Scientist: The target's site has a helical arginine, long and charged among mostly greasy neighbours. That target is immunity protein Imm1 from Saccharothrix ecbatanensis: MDHTEWETMMYVGDSEFRVTQEGPHPNHQLRVSVRPAYGFAALNYMDQEDPHLTIANSYNPIRPVPDVDLIFSGSTGTVFPRTAAISIVDARSALVEWLMTRKRPSCIQWRPYDAY

The starting binder is a nanobody, numbered sequentially along its chain, as is the target: DVQLVESGGGLVNPGGSLRLSCAASGRTFSNRLIGWFRQAPGKEREFVVAIVRGVSIYDAVSLEGRFTISRDNAKNTVYLQINSLRPEDTAVYYCASMPIEYFSLNFPAGEFDYWGQGTLVTVSS

The predicted pose of the binder on its target:
Amino acid sequence: MDHTEWETMMYVGDSEFRVTQEGPHPNHQLRVSVRPAYGFAALNYMDQEDPHLTIANSYNPIRPVPDVDLIFSGSTGTVFPRTAAISIVDARSALVEWLMTRKRPSCIQWRPYDAY
Amino acid sequence: DVQLVESGGGLVNPGGSLRLSCAASGRTFSNRLIGWFRQAPGKEREFVVAIVRGVSIYDAVSLEGRFTISRDNAKNTVYLQINSLRPEDTAVYYCASMPIEYFSLNFPAGEFDYWGQGTLVTVSS
Repeated sequence: MDHTEWETMMYVGDSEFRVTQEGPHPNHQLRVSVRPAYGFAALNYMDQEDPHLTIANSYNPIRPVPDVDLIFSGSTGTVFPRTAAISIVDARSALVEWLMTRKRPSCIQWRPYDAY
Repeated sequence: DVQLVESGGGLVNPGGSLRLSCAASGRTFSNRLIGWFRQAPGKEREFVVAIVRGVSIYDAVSLEGRFTISRDNAKNTVYLQINSLRPEDTAVYYCASMPIEYFSLNFPAGEFDYWGQGTLVTVSS
């Protein structure tokens, strides 16, 4: 996997991310992985206030799925499922919606996160 | 217009901490992203961390939770707390700003329209 082509950003909405012994985790966290050369991104959204969809990945309904891998976690090397790969334009729209509303973006589709 | 002035750089021992400040004058931060970049000798400028509308943004793989960004709205100042400093953190640190609606997801330096002059951080080996 060519790490020089992957960029993954963490957005923390309720409190700044900190390593604490007993500190609260953020209630809302958005992870964005992007491959600019391919024009695709994938999102993971954690919402501790939504018990039905607490952690979700972006979802691309179009088939065939994009032939692109997007890093979910660089420390473990895991990647998003390819069904999570959406256009950078849509990913940007979702991020902007979240920054303005602090609610899970409605302008894209989501599926439950399932680590298998 | 936004004018940015960094301060707080200096020489520190490995394992130490520094707090960098980015004092902004002019317009409010409400719809602008304020970010930190750094440039080590012989390397390209790289994104470190940013803040916009109370959201902290960082590279999920790098930095290992050692960098914390915060904002003091009363002073119109953004802070970068750097903990557990390592020799590889030696760089000039730049504060930069752009409108939220024009940023890309990977924060290339070319998308930022206002820059400070930089503050040098040196971590002795």

Colleague: That is the target's Arg92. The nanobody's CDR3 lies against its helix, while CDR2 pairs with a target strand. All structures and outcomes here are computed, not measured.

Scientist: What do isoleucine 57 to phenylalanine and glutamate 101 to arginine do to the interaction?

Colleague: They loosen it greatly in the prediction, leaving no reliable pose. Ile57 in CDR2 rests on target Tyr11, and Glu101 in CDR3 makes a backbone hydrogen bond to target Arg92. Extra bulk or charge repulsion could be responsible. The starting design remains the current lead.

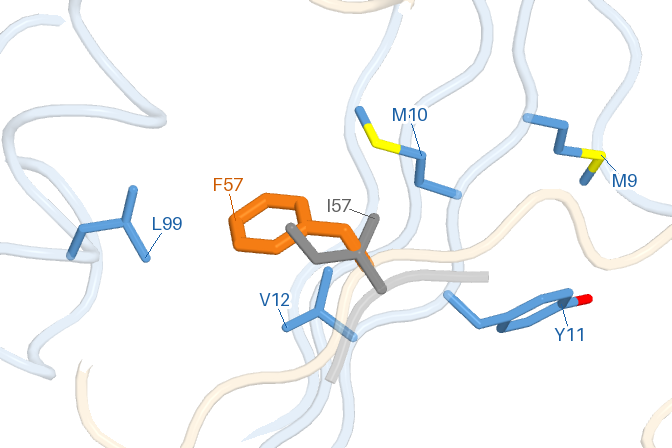
Isoleucine 57 to phenylalanine near target Tyr11 and Leu99, with the old side chain gray, the new one orange and target residues blue. Throughout, dashed lines are the polar contacts of just the one model drawn; the description keeps to bonds found in a majority of the models.

Scientist: Give me one label for glycine 54 to glutamate with phenylalanine 107 to tyrosine.

Colleague: Severely detrimental, as modelled, with no dependable placement. Gly54 in CDR2 grazes target Val12, Gly13 and Arg102, while Phe107 in CDR3 lies on target Met9 and Tyr11. Glutamate might constrain the loop, or the hydroxyl might intrude on a nonpolar contact. Neither edit is kept.

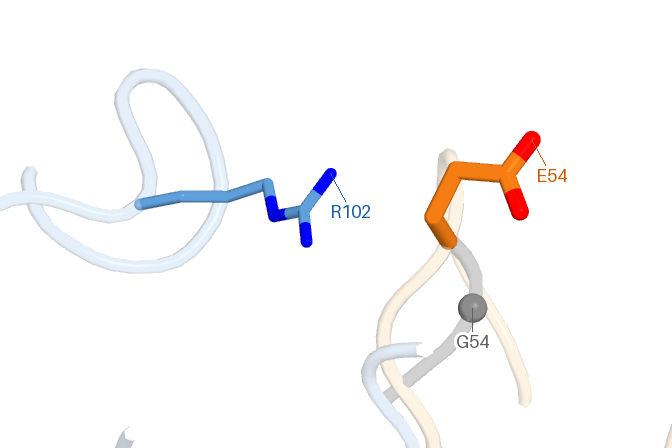
Glycine 54 to glutamate beside target Arg102.

Scientist: Is phenylalanine 29 to serine likely to make the binder stickier?

Colleague: No, predicted binding is about unchanged. Neither side chain at this CDR1 position holds a target contact. Framework Ala60 stops leaning on target Thr8, at no evident cost. The current lead stands.

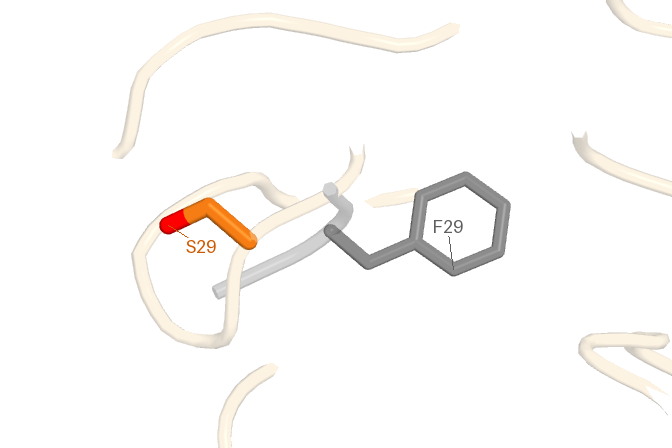
Phenylalanine 29 to serine, with no target residue close enough to draw.

Scientist: With arginine 53 to methionine and phenylalanine 103 to aspartate, would binding get stronger?

Colleague: No, it is expected to weaken sharply, and the pose becomes uncertain. Arg53 in CDR2 hydrogen-bonds to the backbone of target Leu99, which methionine's side chain cannot replicate. Phe103 in CDR3 covers target Leu95 and Leu99, awkward surroundings for a charge. Either could explain it, and both edits are dropped.

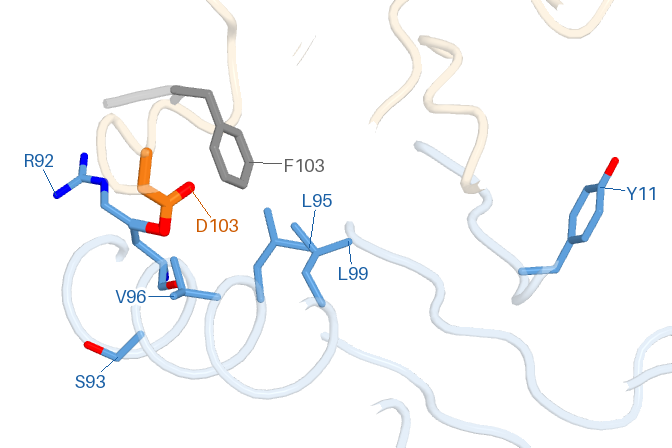
Phenylalanine 103 to aspartate near target Arg92, Leu95 and Leu99.

Scientist: Before I order arginine 53 to tyrosine with valine 55 to proline, do they hurt binding?

Colleague: Yes, predicted binding suffers badly, with no trustworthy pose. Arg53 is lost again, along with Val55, which nestles among target Tyr11, Trp98, Leu99 and Arg102. Proline may also distort CDR2 just before its strand pairing. The current lead stays.

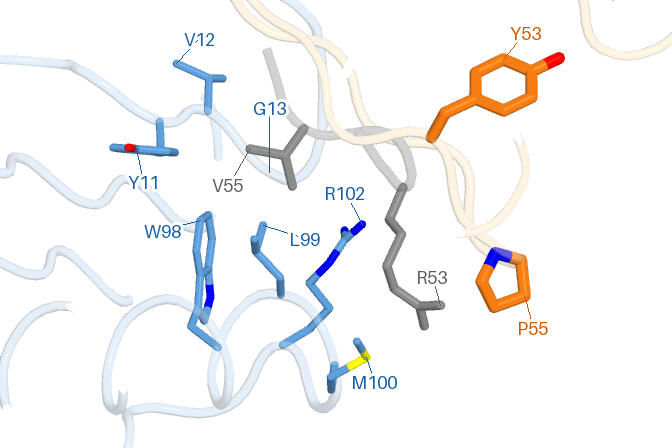
Valine 55 to proline and arginine 53 to tyrosine, laid onto the earlier pose near target Trp98, Leu99 and Met100.

Scientist: Do valine 55 to tyrosine, glutamate 101 to phenylalanine, leucine 105 to aspartate and phenylalanine 107 to lysine bring stronger binding?

Colleague: No, computed binding is far weaker, without a settled pose. Leu105 in CDR3 occupies a pocket formed by target Val32, Val34, Ala91 and Arg92. Putting charges there and at Phe107's nonpolar contact is plausibly costly, though the other edits may contribute. None carries forward.

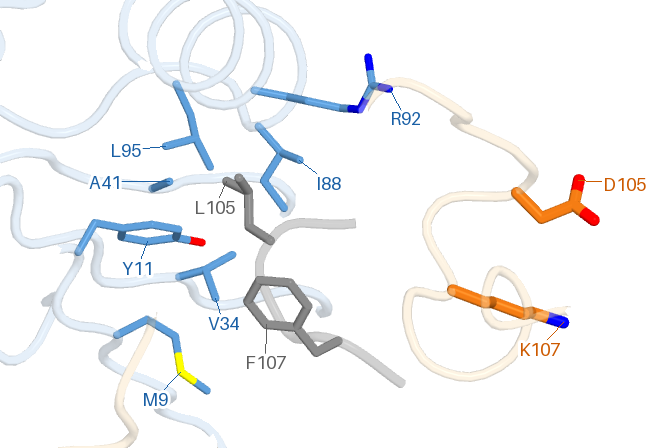
Leucine 105 to aspartate and phenylalanine 107 to lysine, laid onto the earlier pose near target Met9, Tyr11, Val34 and Arg92.

Scientist: What does tyrosine 102 to phenylalanine do?

Colleague: Nothing notable; the predicted interaction holds. The binder's Tyr102 in CDR3 only brushes target Arg92, and phenylalanine makes no lasting contact. The hydroxyl seems dispensable, but the edit is not adopted.

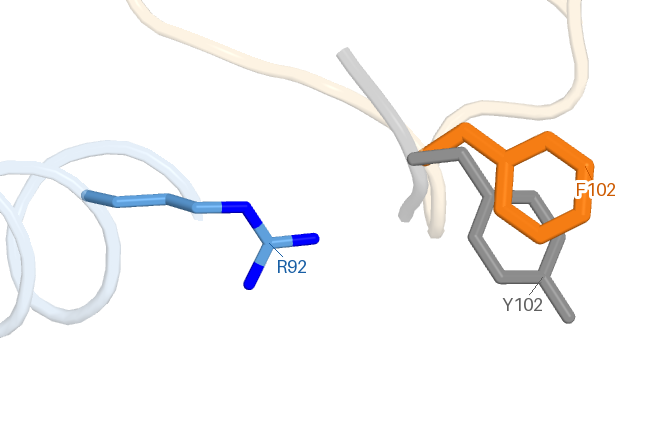
Tyrosine 102 to phenylalanine beside target Arg92.

Scientist: How would you label tyrosine 58 to phenylalanine with asparagine 106 to threonine?

Colleague: Beneficial, by prediction. Phe58 in CDR2 keeps the backbone pairing with target Met10 and now also packs against Met10 and Val12, whose nonpolar side chains may prefer a ring without a hydroxyl. In CDR3, Asn106 rests on target Glu7, whereas threonine only skims Glu7, Val34 and Pro36. Credit cannot be divided, and the pair becomes the current lead.

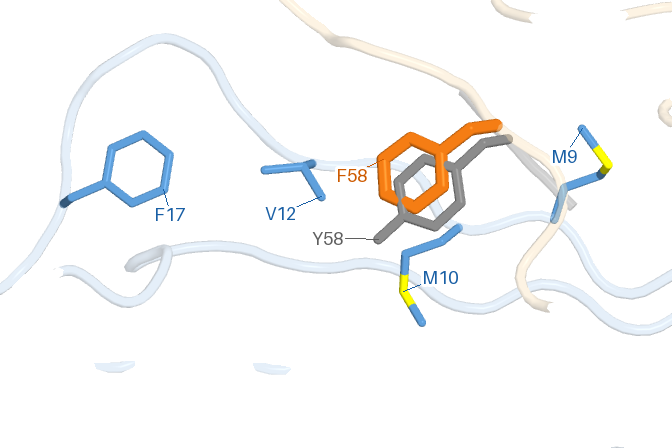
Tyrosine 58 to phenylalanine near target Met10, Val12 and Phe17.

Scientist: Is phenylalanine 103 to isoleucine likely to make it stickier?

Colleague: Yes, it is predicted to be stickier. Ile103 retains the backbone hydrogen bond to target Arg92 and the contact with Leu95, but gives up Leu99. Contacts alone don't explain the gain; perhaps a compact, branched side chain fits the helix more comfortably. The edit joins the current lead.

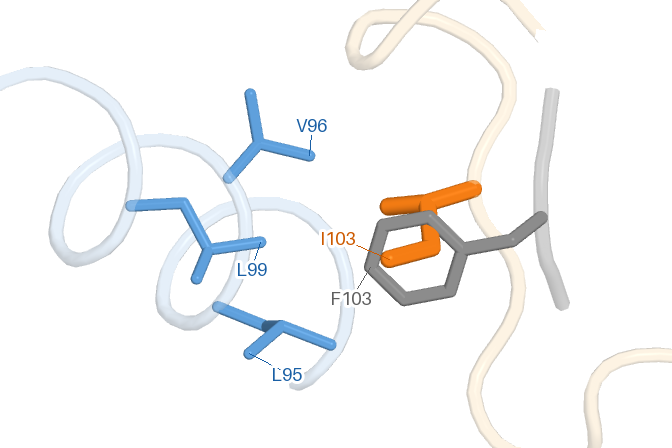
Phenylalanine 103 to isoleucine beside target Leu95, Val96 and Leu99.

Scientist: Would valine 55 to tyrosine, aspartate 59 to leucine, leucine 105 to tyrosine and phenylalanine 107 to methionine strengthen binding?

Colleague: No, modelled binding weakens instead. Tyr55 trades target Leu99 for Val12, Gly13 and Asp14, Tyr105 reaches target Ile88, and Leu59 and Met107 both meet target Met10. Meanwhile, the binder's Ser56 switches its backbone pairing from target Val12 to Gly13, and framework Phe47 leaves target Met9. The new contacts seem to come at the price of a shifted strand. The current lead holds.

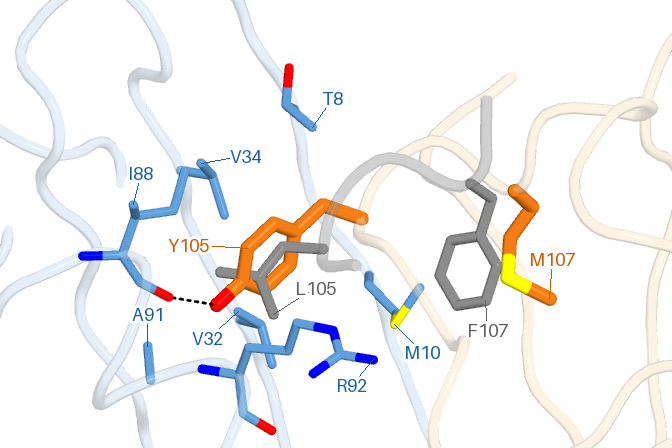
Leucine 105 to tyrosine and phenylalanine 107 to methionine near target Met10, Val34, Ile88 and Arg92.

Scientist: If I order phenylalanine 29 to serine, serine 56 to threonine, methionine 98 to isoleucine and tyrosine 102 to serine, does binding suffer?

Colleague: No, they are predicted to help. Thr56 preserves the pairing with target Val12, and threonine generally suits strands. Binder positions 29 and 98 stay off the target, and Ser102 still just grazes target Arg92. Elsewhere, the binder's Asn31 gains target Met100 and Ile103 gains target Val96, suggesting the loops settle differently. No single edit can claim this, and all enter the current lead.

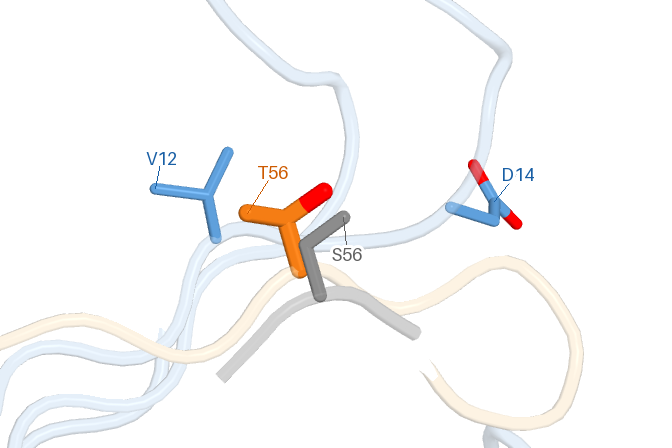
Serine 56 to threonine near target Val12 and Asp14.

Scientist: Does stronger binding result from glycine 54 to lysine, valine 55 to lysine, serine 104 to tryptophan and phenylalanine 107 to tyrosine?

Colleague: No, expected binding falls steeply, and no convincing pose emerges. The lysines bring positive charge near target Arg102 and remove Val55's fit against target Trp98 and Leu99. Tryptophan adds bulk where Ser104 in CDR3 skims target Arg92. Tyr107 again accompanies a large loss, though never alone. All are discarded.

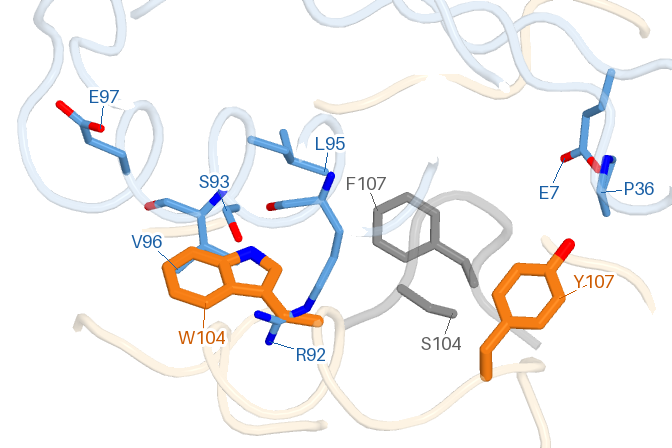
Serine 104 to tryptophan and phenylalanine 107 to tyrosine, laid onto the earlier pose near target Glu7, Pro36 and Arg92.

Scientist: What happens to the interaction with valine 55 to isoleucine, threonine 56 to methionine, serine 102 to tryptophan and isoleucine 103 to phenylalanine?

Colleague: It loosens greatly in the model. Ile55 adds target Val12 and Arg102, but Met56 pairs with target Tyr11 instead of Val12, and Trp102 gains nothing. Phe103 loses target Val96, and Asn31 leaves target Met100. A displaced strand may contribute, as may undoing the earlier gain at 103. The current lead is unchanged.

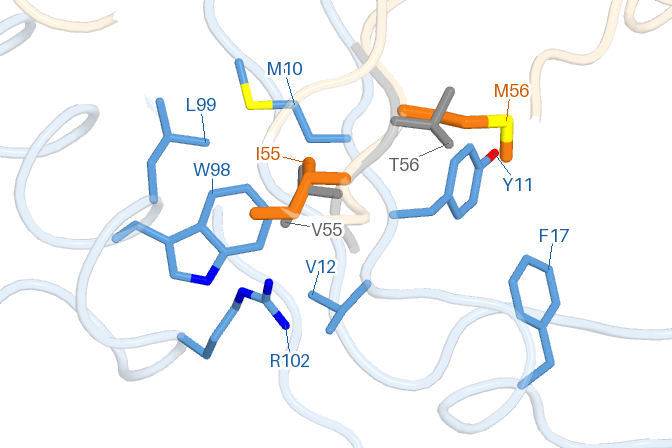
Valine 55 to isoleucine and threonine 56 to methionine near target Tyr11, Val12, Trp98 and Leu99.

Scientist: Which label fits phenylalanine 58 to histidine, threonine 106 to leucine, phenylalanine 107 to leucine and glycine 110 to serine?

Colleague: Neutral, as computed. His58 keeps its backbone pairing with target Met10 but loses the side-chain packing. Leu106 moves from target Glu7 to Val34 and Pro36, Leu107 holds target Met9 without Tyr11, and position 110 in CDR3 stays clear. Gains and losses may cancel, and the current lead stands.

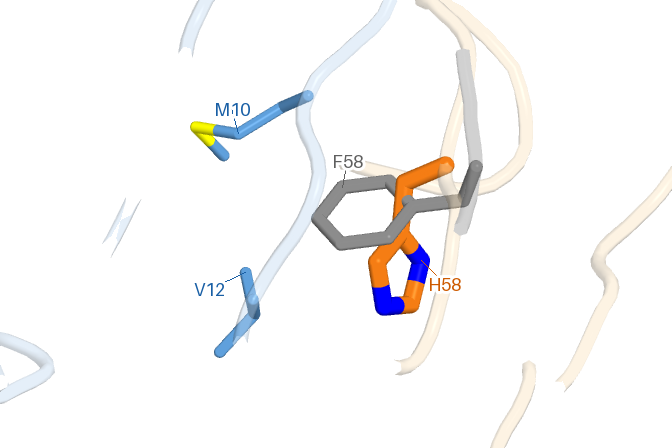
Phenylalanine 58 to histidine beside target Met10 and Val12.

Scientist: Are arginine 53 to phenylalanine and threonine 56 to aspartate likely to make it stickier?

Colleague: No, much less sticky in the prediction. Arg53 hydrogen-bonds to the backbone of target Leu99 and Met100, while Phe53 has no stable contact. Asp56, a poor strand former, touches target Tyr11 but loses the Val12 pairing. Both anchors go together, so the blame cannot be split. Neither edit stays.

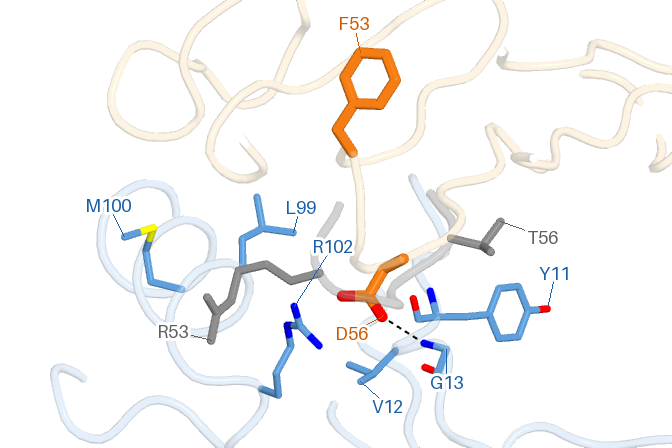
Threonine 56 to aspartate and arginine 53 to phenylalanine near target Val12, Leu99 and Met100.

Scientist: With leucine 105 to tyrosine alone, would binding get stronger?

Colleague: No, it is predicted to weaken greatly. Tyrosine keeps leucine's contacts with target Val32, Val34, Ala91, Arg92 and Leu95, adds Ile88, and hydrogen-bonds to the backbone of Ile88 and Arg92. Those contacts don't explain the loss, though the larger, more polar side chain may strain the pocket. Leucine stays.

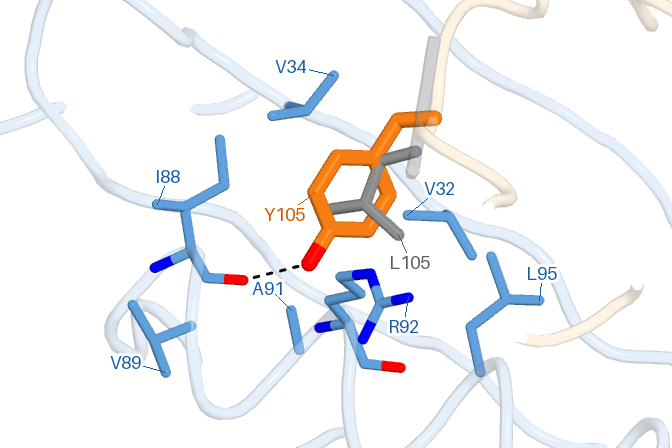
Leucine 105 to tyrosine among target Val32, Val34, Ile88 and Arg92.

Scientist: Before I order isoleucine 57 to phenylalanine with isoleucine 100 to tyrosine, do they hurt?

Colleague: Yes, predicted binding suffers. Phe57 leaves target Tyr11 for Met10 and Leu95, keeping Leu99. In CDR3, Ile100 spans target Val96, Leu99 and Met100, but tyrosine keeps only Leu99. The binder's Asn31, Arg53 and Ile103 also lose packing on that helix, so the rings may be wedging it away. Neither is kept.

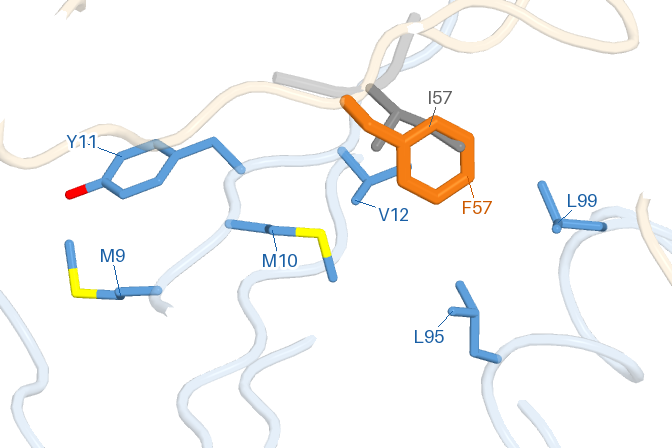
Isoleucine 57 to phenylalanine near target Met10, Tyr11, Leu95 and Leu99.

Scientist: Which design comes out best overall?

Colleague: The one from round 11, with a confidently modelled interface and far better predicted binding than the start. It carries Ser29, Thr56, Phe58, Ile98, Ser102, Ile103 and Thr106: DVQLVESGGGLVNPGGSLRLSCAASGRTSSNRLIGWFRQAPGKEREFVVAIVRGVTIFDAVSLEGRFTISRDNAKNTVYLQINSLRPEDTAVYYCASIPIESISLTFPAGEFDYWGQGTLVTVSS

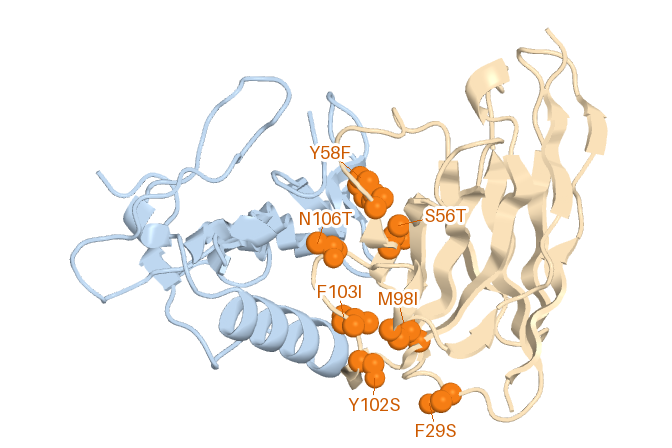
The final complex, with the target pale blue, the binder pale orange and side chains that differ from the start as orange spheres.

Scientist: So what does this target want from a binder?

Colleague: The predictions favor a CDR2 strand held in register, with binder positions 56 and 58 paired to target Val12 and Met10. Serine or threonine suits 56, and phenylalanine suits 58, although histidine is tolerated alongside other edits. Arg53 supplies hydrogen bonds to the backbone at the end of the target's helix.

Around those anchors, they favor moderately sized hydrophobic side chains: the binder's Val55, Ile57, Ile100 and Ile103 along that helix, Leu105 in the pocket, and phenylalanine or possibly leucine at 107 over target Met9. The backbone at binder positions 101 and 103 holds target Arg92, while 29 and 102 are more forgiving.

They disfavor tyrosine at 105 and, less certainly because those edits come in groups, replacing Arg53, burying charges, adding rings at 55, 57 or 100, or shifting the strand. Here, extra contacts alone do not mean better predicted binding.